The target is a DUF11 domain-containing protein from Streptomycetaceae.

Target sequence: MAEVVEFAYEAPEISEEGDVVTWHWVIVNNGSEPVTKVVLTHRVTPTVVFDRLTGPSEVVGEVVKSRWETLGAGEKSEGTITAALPEDLTGTVQINGRVVWQNATAN

Starting antibody Fv, numbered sequentially along each chain: VH: QVQLVQSGAEVKKPGSSVKVSCKASGGSFSYYWLHWVRQAPGQGLEWIGRILAYNDKTNYNQKFKGRATITADKSTSTAYMELSSLRSEDTAVYYCARGHPYYPQLLAYWGQGTLVTVSS VL: QIQLTQSPSSLSASVGDRVTITCSASSSKRPVYWYQQKPGKAPKAWIYYTDDLASGVPSRFSGSGSGTDYTLTISSLQPEDFATYYCQQFRRDRFTFGGGTKVEIK

The two are predicted to dock like this:
Amino acid sequence: MAEVVEFAYEAPEISEEGDVVTWHWVIVNNGSEPVTKVVLTHRVTPTVVFDRLTGPSEVVGEVVKSRWETLGAGEKSEGTITAALPEDLTGTVQINGRVVWQNATAN
Amino acid sequence: QVQLVQSGAEVKKPGSSVKVSCKASGGSFSYYWLHWVRQAPGQGLEWIGRILAYNDKTNYNQKFKGRATITADKSTSTAYMELSSLRSEDTAVYYCARGHPYYPQLLAYWGQGTLVTVSS
Amino acid sequence: QIQLTQSPSSLSASVGDRVTITCSASSSKRPVYWYQQKPGKAPKAWIYYTDDLASGVPSRFSGSGSGTDYTLTISSLQPEDFATYYCQQFRRDRFTFGGGTKVEIK
């Protein structure tokens, strides 16, 4: 069964010098009811230096958290995460998300 | 709203140490980098270092490594910068500053400054 | 080793003049941040991420970058713009400030 709240990352944009990466993320409430207290946590591995965030996001420790008080039925939101790649990077950089929410109708 | 309130001015003798405090209010303390920056009279800004109280990770300007120690107390939302082996050229206003939630490398919020005078 | 070089170190201009301040990074194309500081006050964040104006900053201010050179421009200088402006860059877990540019009104 598909998740009610889904998110996705687009392919990252890499700067011409190969030293800056930008991920574009989208989130959607696919359900017929609002969801509340939505938190999408973005973790980049290996750890990077975050330069700029767009959308309702902030750096929390070493991760980025995007928060919505409410996402209405069918509502979408998006943003970006721009980061500097480590100069000694020897592999790939990956972003992984995890979302939690509360169902309005569950109470 | 975020506020940073620093300890009062200090007068110190060469060779001694100083510990300046910076109490944060109006926002989350442990999840943002807290920086120390100084400014000698008539001079520019000079970064000393930073701490992330969440995990006590620190970074220092190499110039101050071995002399500066930055710590944080999450229970009081207070950061500290201790500078040892003081010299007359350490006379400066010492600022604490906090990072921005959307522009993490921007020093968005600043304390009022603490004048430290080192005199013979 | 010089990391951020601001120029000029000071300037004097008339109200209404176009003023340009430069900040040159040695080999870094990282974004820069600009601060305004008035005498006796802590610095204030002014321009973010090279070209984003802080809330409340007048639209006569702008920022730009090309290669390793960054500029802060005031399109029509006003008396309240009298201040010292600093650029700042972050690279390799290290913050670096430019030397500052003092703007004086003739």

The structures and binding effects described here all come from computational prediction, and none has been measured.

What happens when one positive side chain replaces another, with VL Lys29Arg in CDR-L1? The substitution is predicted to be helpful, and this design becomes the parent sequence. Both lysine and arginine rest against Glu17, in a target loop, and form a salt bridge with it. The contacts alone do not explain the gain, though arginine's longer reach and broad guanidinium group may make the pairing easier.

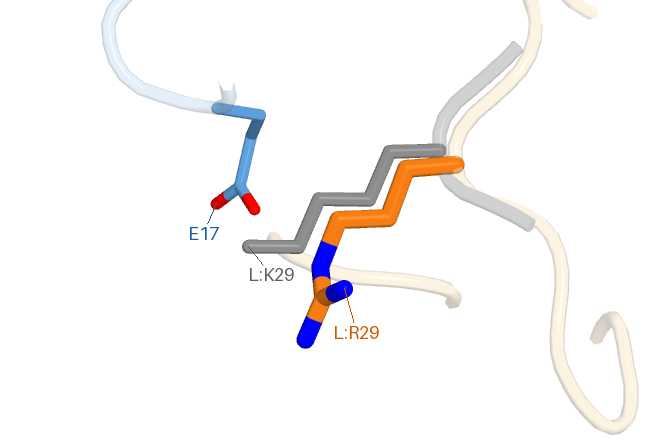
VL Lys29Arg beside target Glu17, with the old side chain in gray, the new one in orange and the target in blue. Only one of the repeated predictions is pictured each time, with dashes for its possible hydrogen bonds; the text goes by what most predictions agree on, which may be fewer bonds.

How does a design fare with both VH Gln105Leu in CDR-H3 and VL Arg91Tyr in CDR-L3? The pair is predicted to be helpful, and both are carried forward. VH Gln105 lies against target Val49 and hydrogen-bonds to the backbone of Phe50; leucine gives up that bond but contacts both Val49 and Asp51. VL Tyr91 loses arginine's salt bridge to target Glu87 and makes no lasting contact. Elsewhere, VH Tyr32 meets target Val59, and VH Lys57 pairs with target Glu62. Leucine plausibly suits the nonpolar valine, but neither substitution can be credited alone.

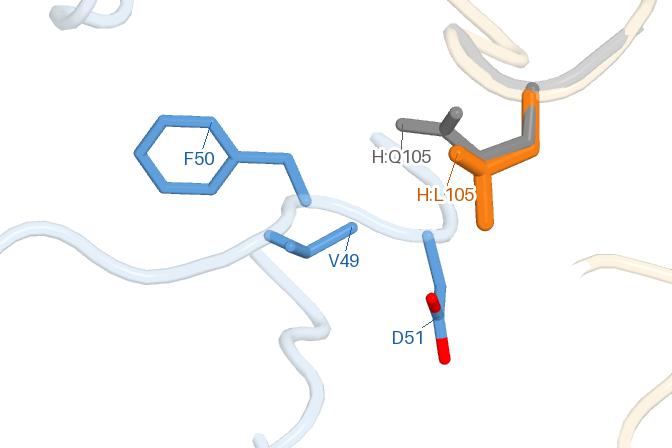
VH Gln105Leu with target Val49, Phe50 and Asp51.

What about VH Pro104Val together with VL Phe90Met? This combination is predicted to be very harmful, so the parent sequence stays. In the parent, VH Pro104 sits against target Phe50 and Val59, and VL Phe90 against target Val49. The new design cannot be placed reliably on the target. Both replacements are still nonpolar, which suggests that shape or rigidity matters at one or both positions.

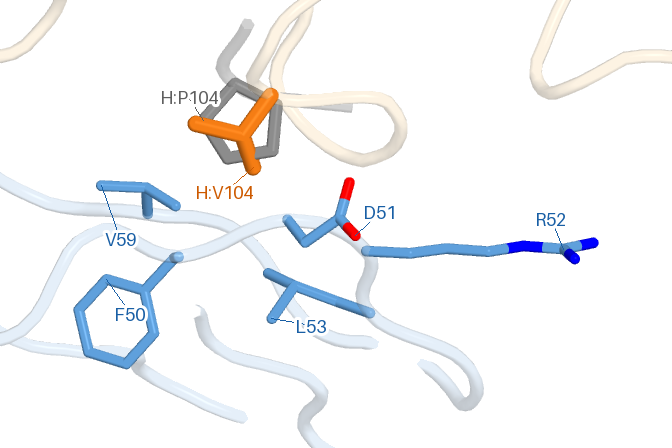
VH Pro104Val with target Phe50, Asp51, Arg52, Leu53 and Val59.

Does it matter if lysine now returns, through VL Arg29Lys? The reversal is predicted to be harmful, and arginine stays. Where arginine holds a salt bridge with target Glu17, lysine in this background only grazes it. The charge is the same, so reach or geometry probably makes the difference.

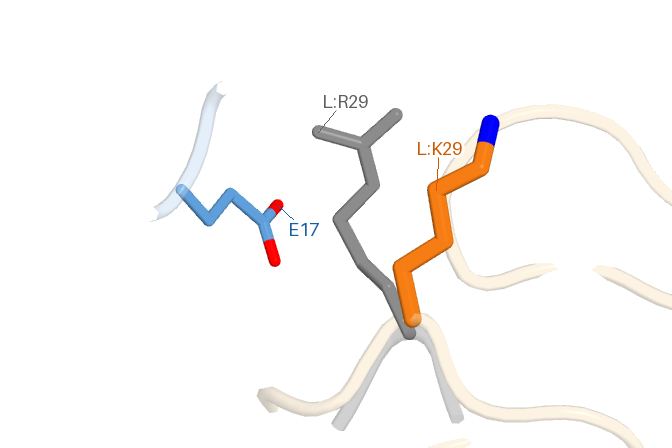
VL Arg29Lys next to target Glu17.

And if that position takes a neutral amide, with VL Arg29Asn? The prediction is strongly harmful, and the design is set aside. Asparagine merely brushes target Glu17 and Asp19, with no salt bridge, and VH Tyr32 loses contact with target Val59. A short, uncharged side chain seems poorly matched to this acidic loop.

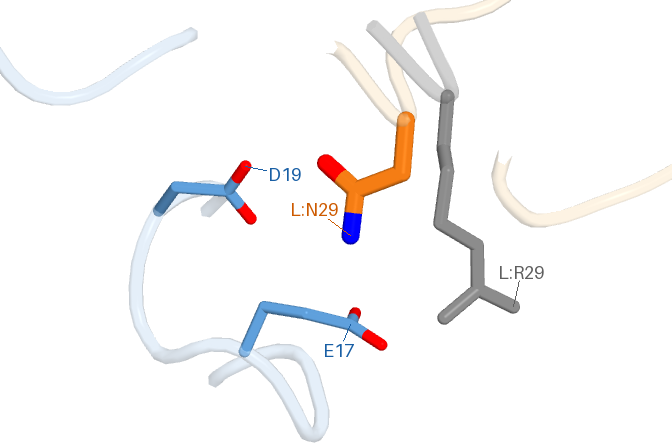
VL Arg29Asn near target Glu17 and Asp19.

What does VL Arg92Leu do in CDR-L3? It is predicted to be harmful and is not kept. Leucine still leans on target Glu87 but cannot reproduce arginine's salt bridge. The contact of VH Tyr32 with target Val59 also disappears, as does the bridge from VH Lys57 to target Glu62. Simply touching the glutamate is apparently no substitute for pairing with its charge.

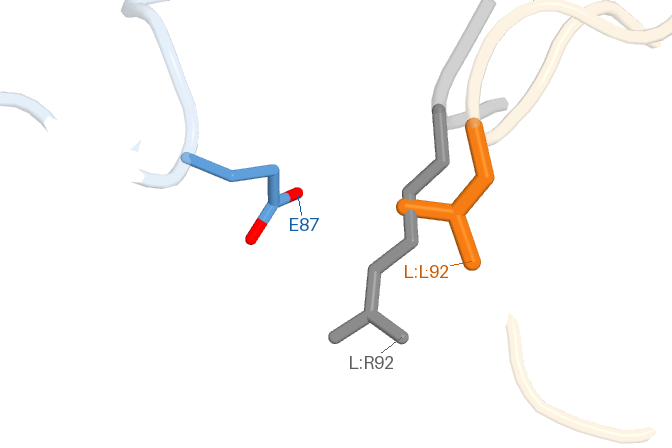
VL Arg92Leu beside target Glu87.

Suppose two neighboring CDR-H3 leucines become charged, through VH Leu105Arg and VH Leu106Asp: what follows? Together they are predicted to be very harmful, and neither is retained. In the parent sequence, VH Leu105 contacts target Val49 and Asp51, while VH Leu106 has no stable target partner. No dependable binding arrangement emerges for the new design. Charge may disturb the packing around target Val49 or the shape of the antibody loop, but the two substitutions cannot be separated.

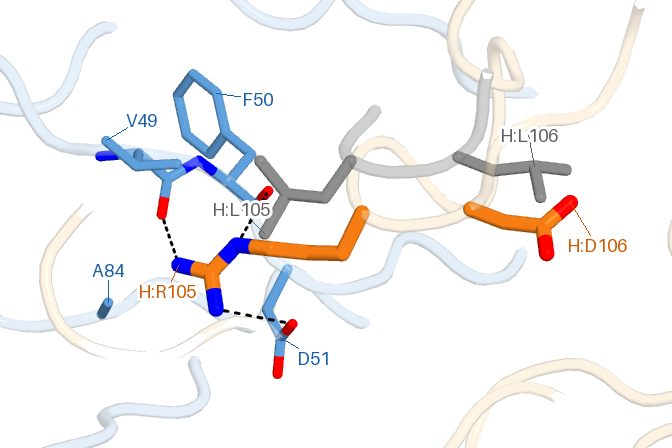
VH Leu105Arg and Leu106Asp with target Val49, Phe50, Asp51 and Ala84.

What comes of changing two tyrosines, with VH Tyr31Met in CDR-H1 and VH Tyr54Phe in CDR-H2? A large harmful effect is predicted, leaving the parent sequence in place. VH Tyr31 covers target Val60 and Gly61 and shares a backbone hydrogen bond with the glycine; methionine keeps only the Val60 contact. At VH position 54, contact with target Gly61 becomes marginal, and VH Tyr32 also leaves target Val59. Losing a backbone bond after changing side chains suggests that the loop has shifted.

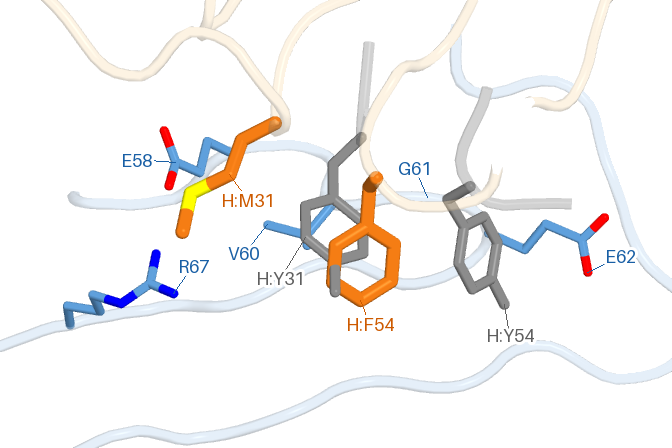
VH Tyr31Met and Tyr54Phe with target Glu58, Val60, Gly61, Glu62 and Arg67.

How does CDR-H3 respond to VH Tyr102Arg? This substitution is predicted to be very helpful and enters the parent sequence. Both residues form a backbone-to-backbone hydrogen bond with target Leu53, but tyrosine lies against target Ser57 and Glu58, whereas arginine settles against Leu53 itself. That packing may reinforce the backbone bond. Positive charge may also suit this acidic target, although no new salt bridge appears.

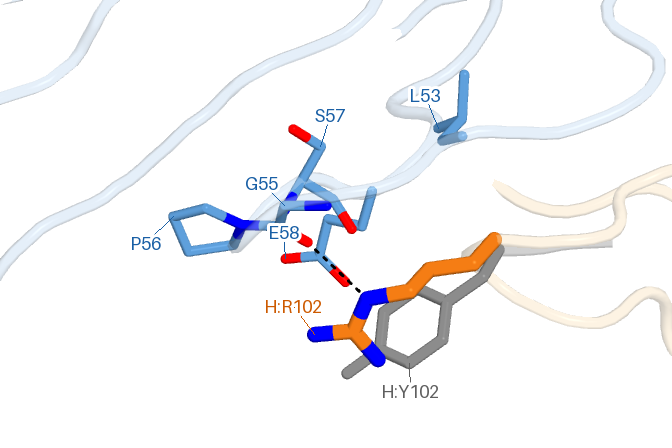
VH Tyr102Arg with target Leu53, Gly55, Pro56, Ser57 and Glu58.

What if a small polar residue goes two places further along, with VH Pro104Ser? Serine is predicted to be very harmful, so proline remains. It gains a hydrogen bond to the backbone of target Phe50 but gives up proline's packing against Phe50, Asp51 and Val59. VH Tyr32 also loses target Val59, and VL Arg30 loses its salt bridge to target Asp51. One hydrogen bond seems unable to replace the fit and stiffness of the proline ring.

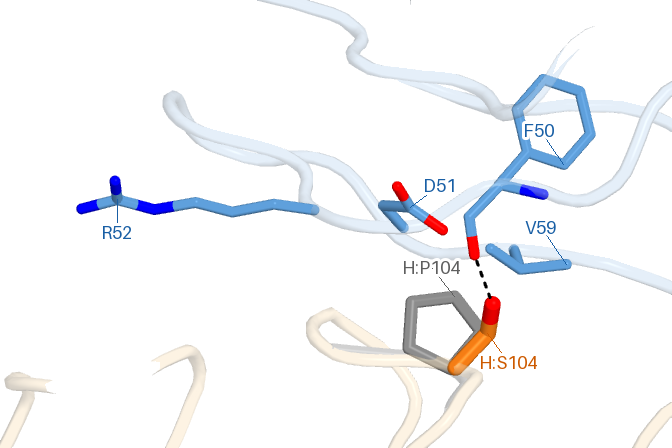
VH Pro104Ser with target Phe50, Asp51, Arg52 and Val59.

Where does VH Leu34Met, in CDR-H1, leave things? It is predicted to be harmless but offers no advantage, and the parent sequence is unchanged. Neither residue makes a persistent target contact, and swapping similarly sized nonpolar side chains probably disturbs little.

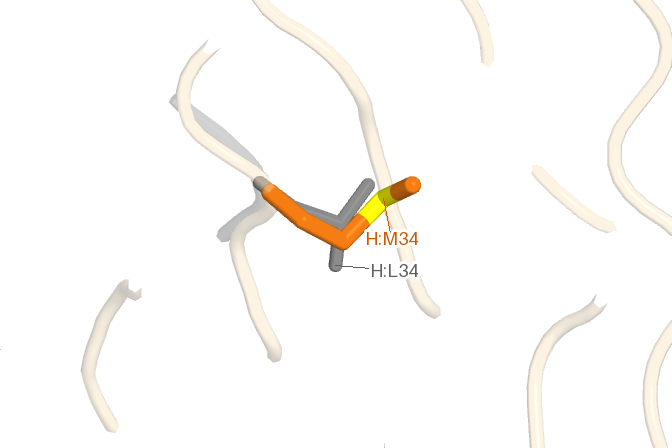
VH Leu34Met, with no target residue close enough to be drawn.

What does VH Tyr54Phe do on its own? Alone it is predicted to be harmless, with no gain to carry forward. Tyrosine now only skims target Gly61 and Glu62, and phenylalanine has no regular contact, so the hydroxyl looks dispensable. This points toward VH Tyr31Met, or the combination, as the earlier problem, although the parent sequence has since changed.

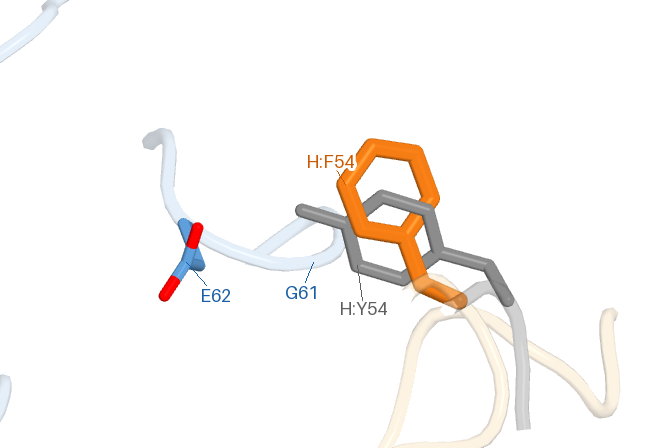
VH Tyr54Phe near target Gly61 and Glu62.

And lengthening the neighboring amide, with VH Asn55Gln? This too is predicted to be harmless, about level with the parent sequence, and is not adopted. Asparagine hardly reaches target Glu62, while glutamine lies against it and forms a hydrogen bond. VL Tyr91 gains the same kinds of contact with target Glu87. However, VH Tyr31, Tyr32 and Leu105 lose packing against target Gly61, Val59 and Asp51, respectively, so gains and losses may cancel.

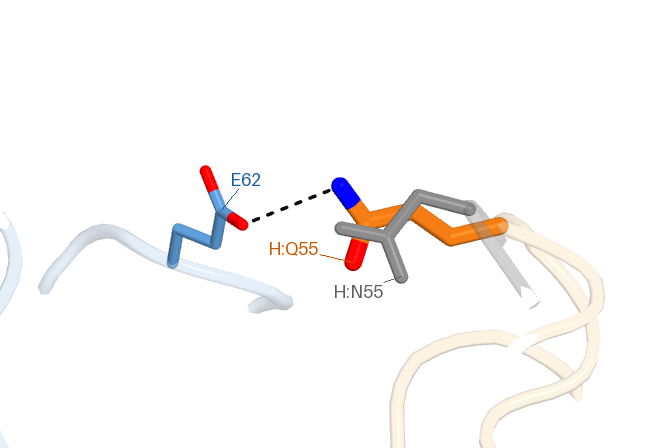
VH Asn55Gln beside target Glu62.

What is the effect of a larger aromatic ring in CDR-H3, through VH Tyr103Trp? It is predicted to be harmful, and tyrosine is retained. Either ring rests against target Arg52, but with tryptophan the adjacent VH Arg102 no longer packs against target Leu53. The extra bulk may displace its neighbor while adding nothing itself.

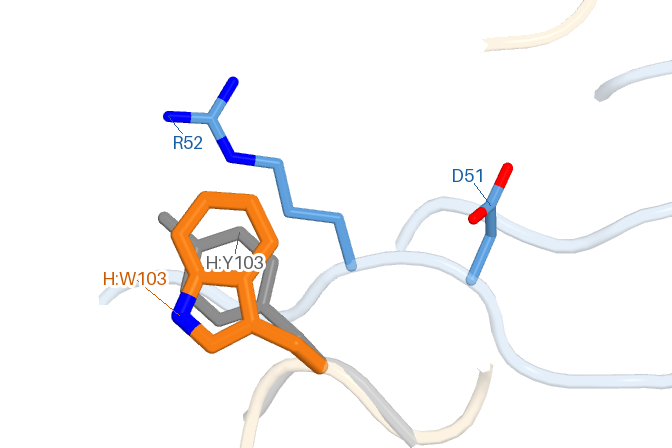
VH Tyr103Trp with target Asp51 and Arg52.

How does VL Arg30Tyr play out in CDR-L1? The substitution is predicted to be harmful and is dropped. Tyrosine trades the salt bridge with target Asp51 for contact with Val49 and Ala84. VL Arg29 leaves target Glu17 for Glu87 and the backbone of Leu85, VL Tyr91 gains a hydrogen bond to target Glu87, and VH Tyr32 loses target Val59. The new contacts apparently do not repay the lost charge pairs.

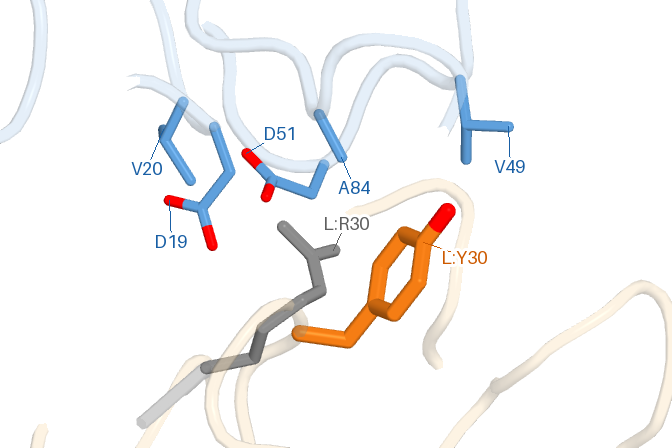
VL Arg30Tyr with target Asp19, Val20, Val49, Asp51 and Ala84.

What happens when a CDR-H3 side chain is trimmed, with VH Leu106Ala? Alanine is predicted to be helpful, and this design becomes the parent sequence. Neither residue holds a contact with the target. Elsewhere, VL Tyr91 gains a hydrogen bond to target Glu87, while VH Leu105 loses contact with target Asp51. These shifts do not clearly explain the benefit, which may come indirectly from how the loop settles.

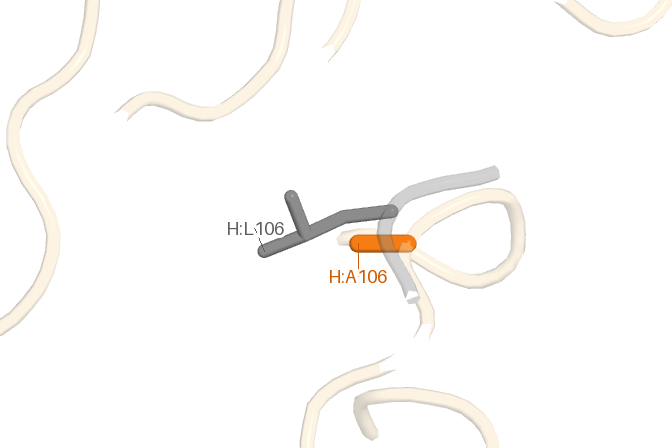
VH Leu106Ala, with no target residue near enough to be shown.

What of a large aromatic residue in the same loop, with VH Pro104Trp? It is predicted to be very harmful, and the parent sequence stands. Proline fits against target Phe50 and Val59, whereas the tryptophan design has no reliable placement on the target. As with the other replacements here, losing the compact, constrained ring is a likely cause, and bulk may add to the problem.

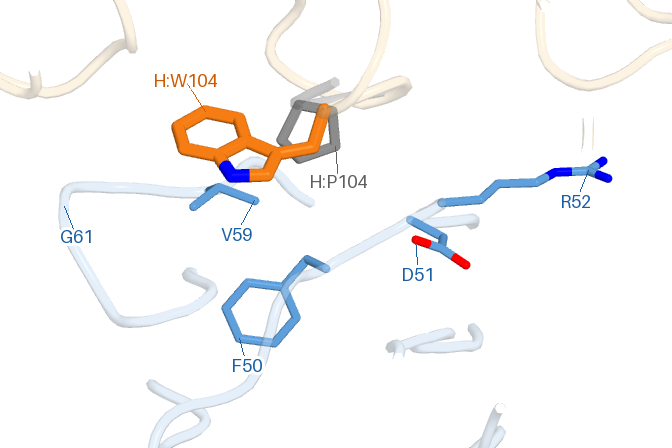
VH Pro104Trp with target Phe50, Asp51, Arg52, Val59 and Gly61.

The best design overall carries VH Tyr102Arg, Gln105Leu and Leu106Ala with VL Lys29Arg and Arg91Tyr. It is predicted to be far better than the starting antibody, and its interface is modelled with confidence.

Final sequence: VH: QVQLVQSGAEVKKPGSSVKVSCKASGGSFSYYWLHWVRQAPGQGLEWIGRILAYNDKTNYNQKFKGRATITADKSTSTAYMELSSLRSEDTAVYYCARGHPRYPLALAYWGQGTLVTVSS VL: QIQLTQSPSSLSASVGDRVTITCSASSSRRPVYWYQQKPGKAPKAWIYYTDDLASGVPSRFSGSGSGTDYTLTISSLQPEDFATYYCQQFYRDRFTFGGGTKVEIK

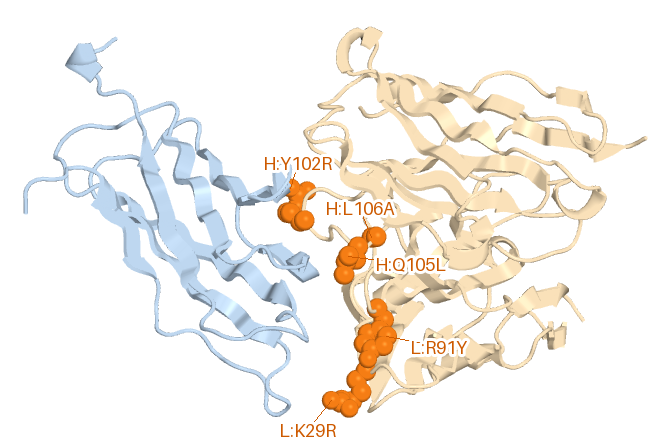
The whole final complex, with the target in pale blue, the antibody in pale orange and the side chains that differ from the start as orange spheres.

So what does this target want from a binder? The predictions favor a CDR-H3 fitted closely to the target's strands: VH Arg102 bonded to the backbones of target Leu53 and Ser57, VH Tyr103 against target Arg52, and compact VH Pro104 against target Phe50 and Val59. Nonpolar VH Leu105 and VL Phe90 cover target Val49, though neither is tested alone, and alanine is preferred to leucine at VH position 106. Alongside, VH Tyr31 and Tyr32 hold the target stretch from Glu58 to Gly61.

Around this center, the predictions favor arginine at VL positions 29, 30 and 92, facing target Glu17, Asp51 and Glu87, respectively, while VL Asp52 pairs with target Arg52. They tolerate conservative substitutions at VH positions 34, 54 and 55. They argue against replacing VH Pro104, enlarging VH Tyr103, charging VH positions 105 and 106 together, changing VH Tyr31 and Tyr54 together, or trading those VL arginines for neutral side chains.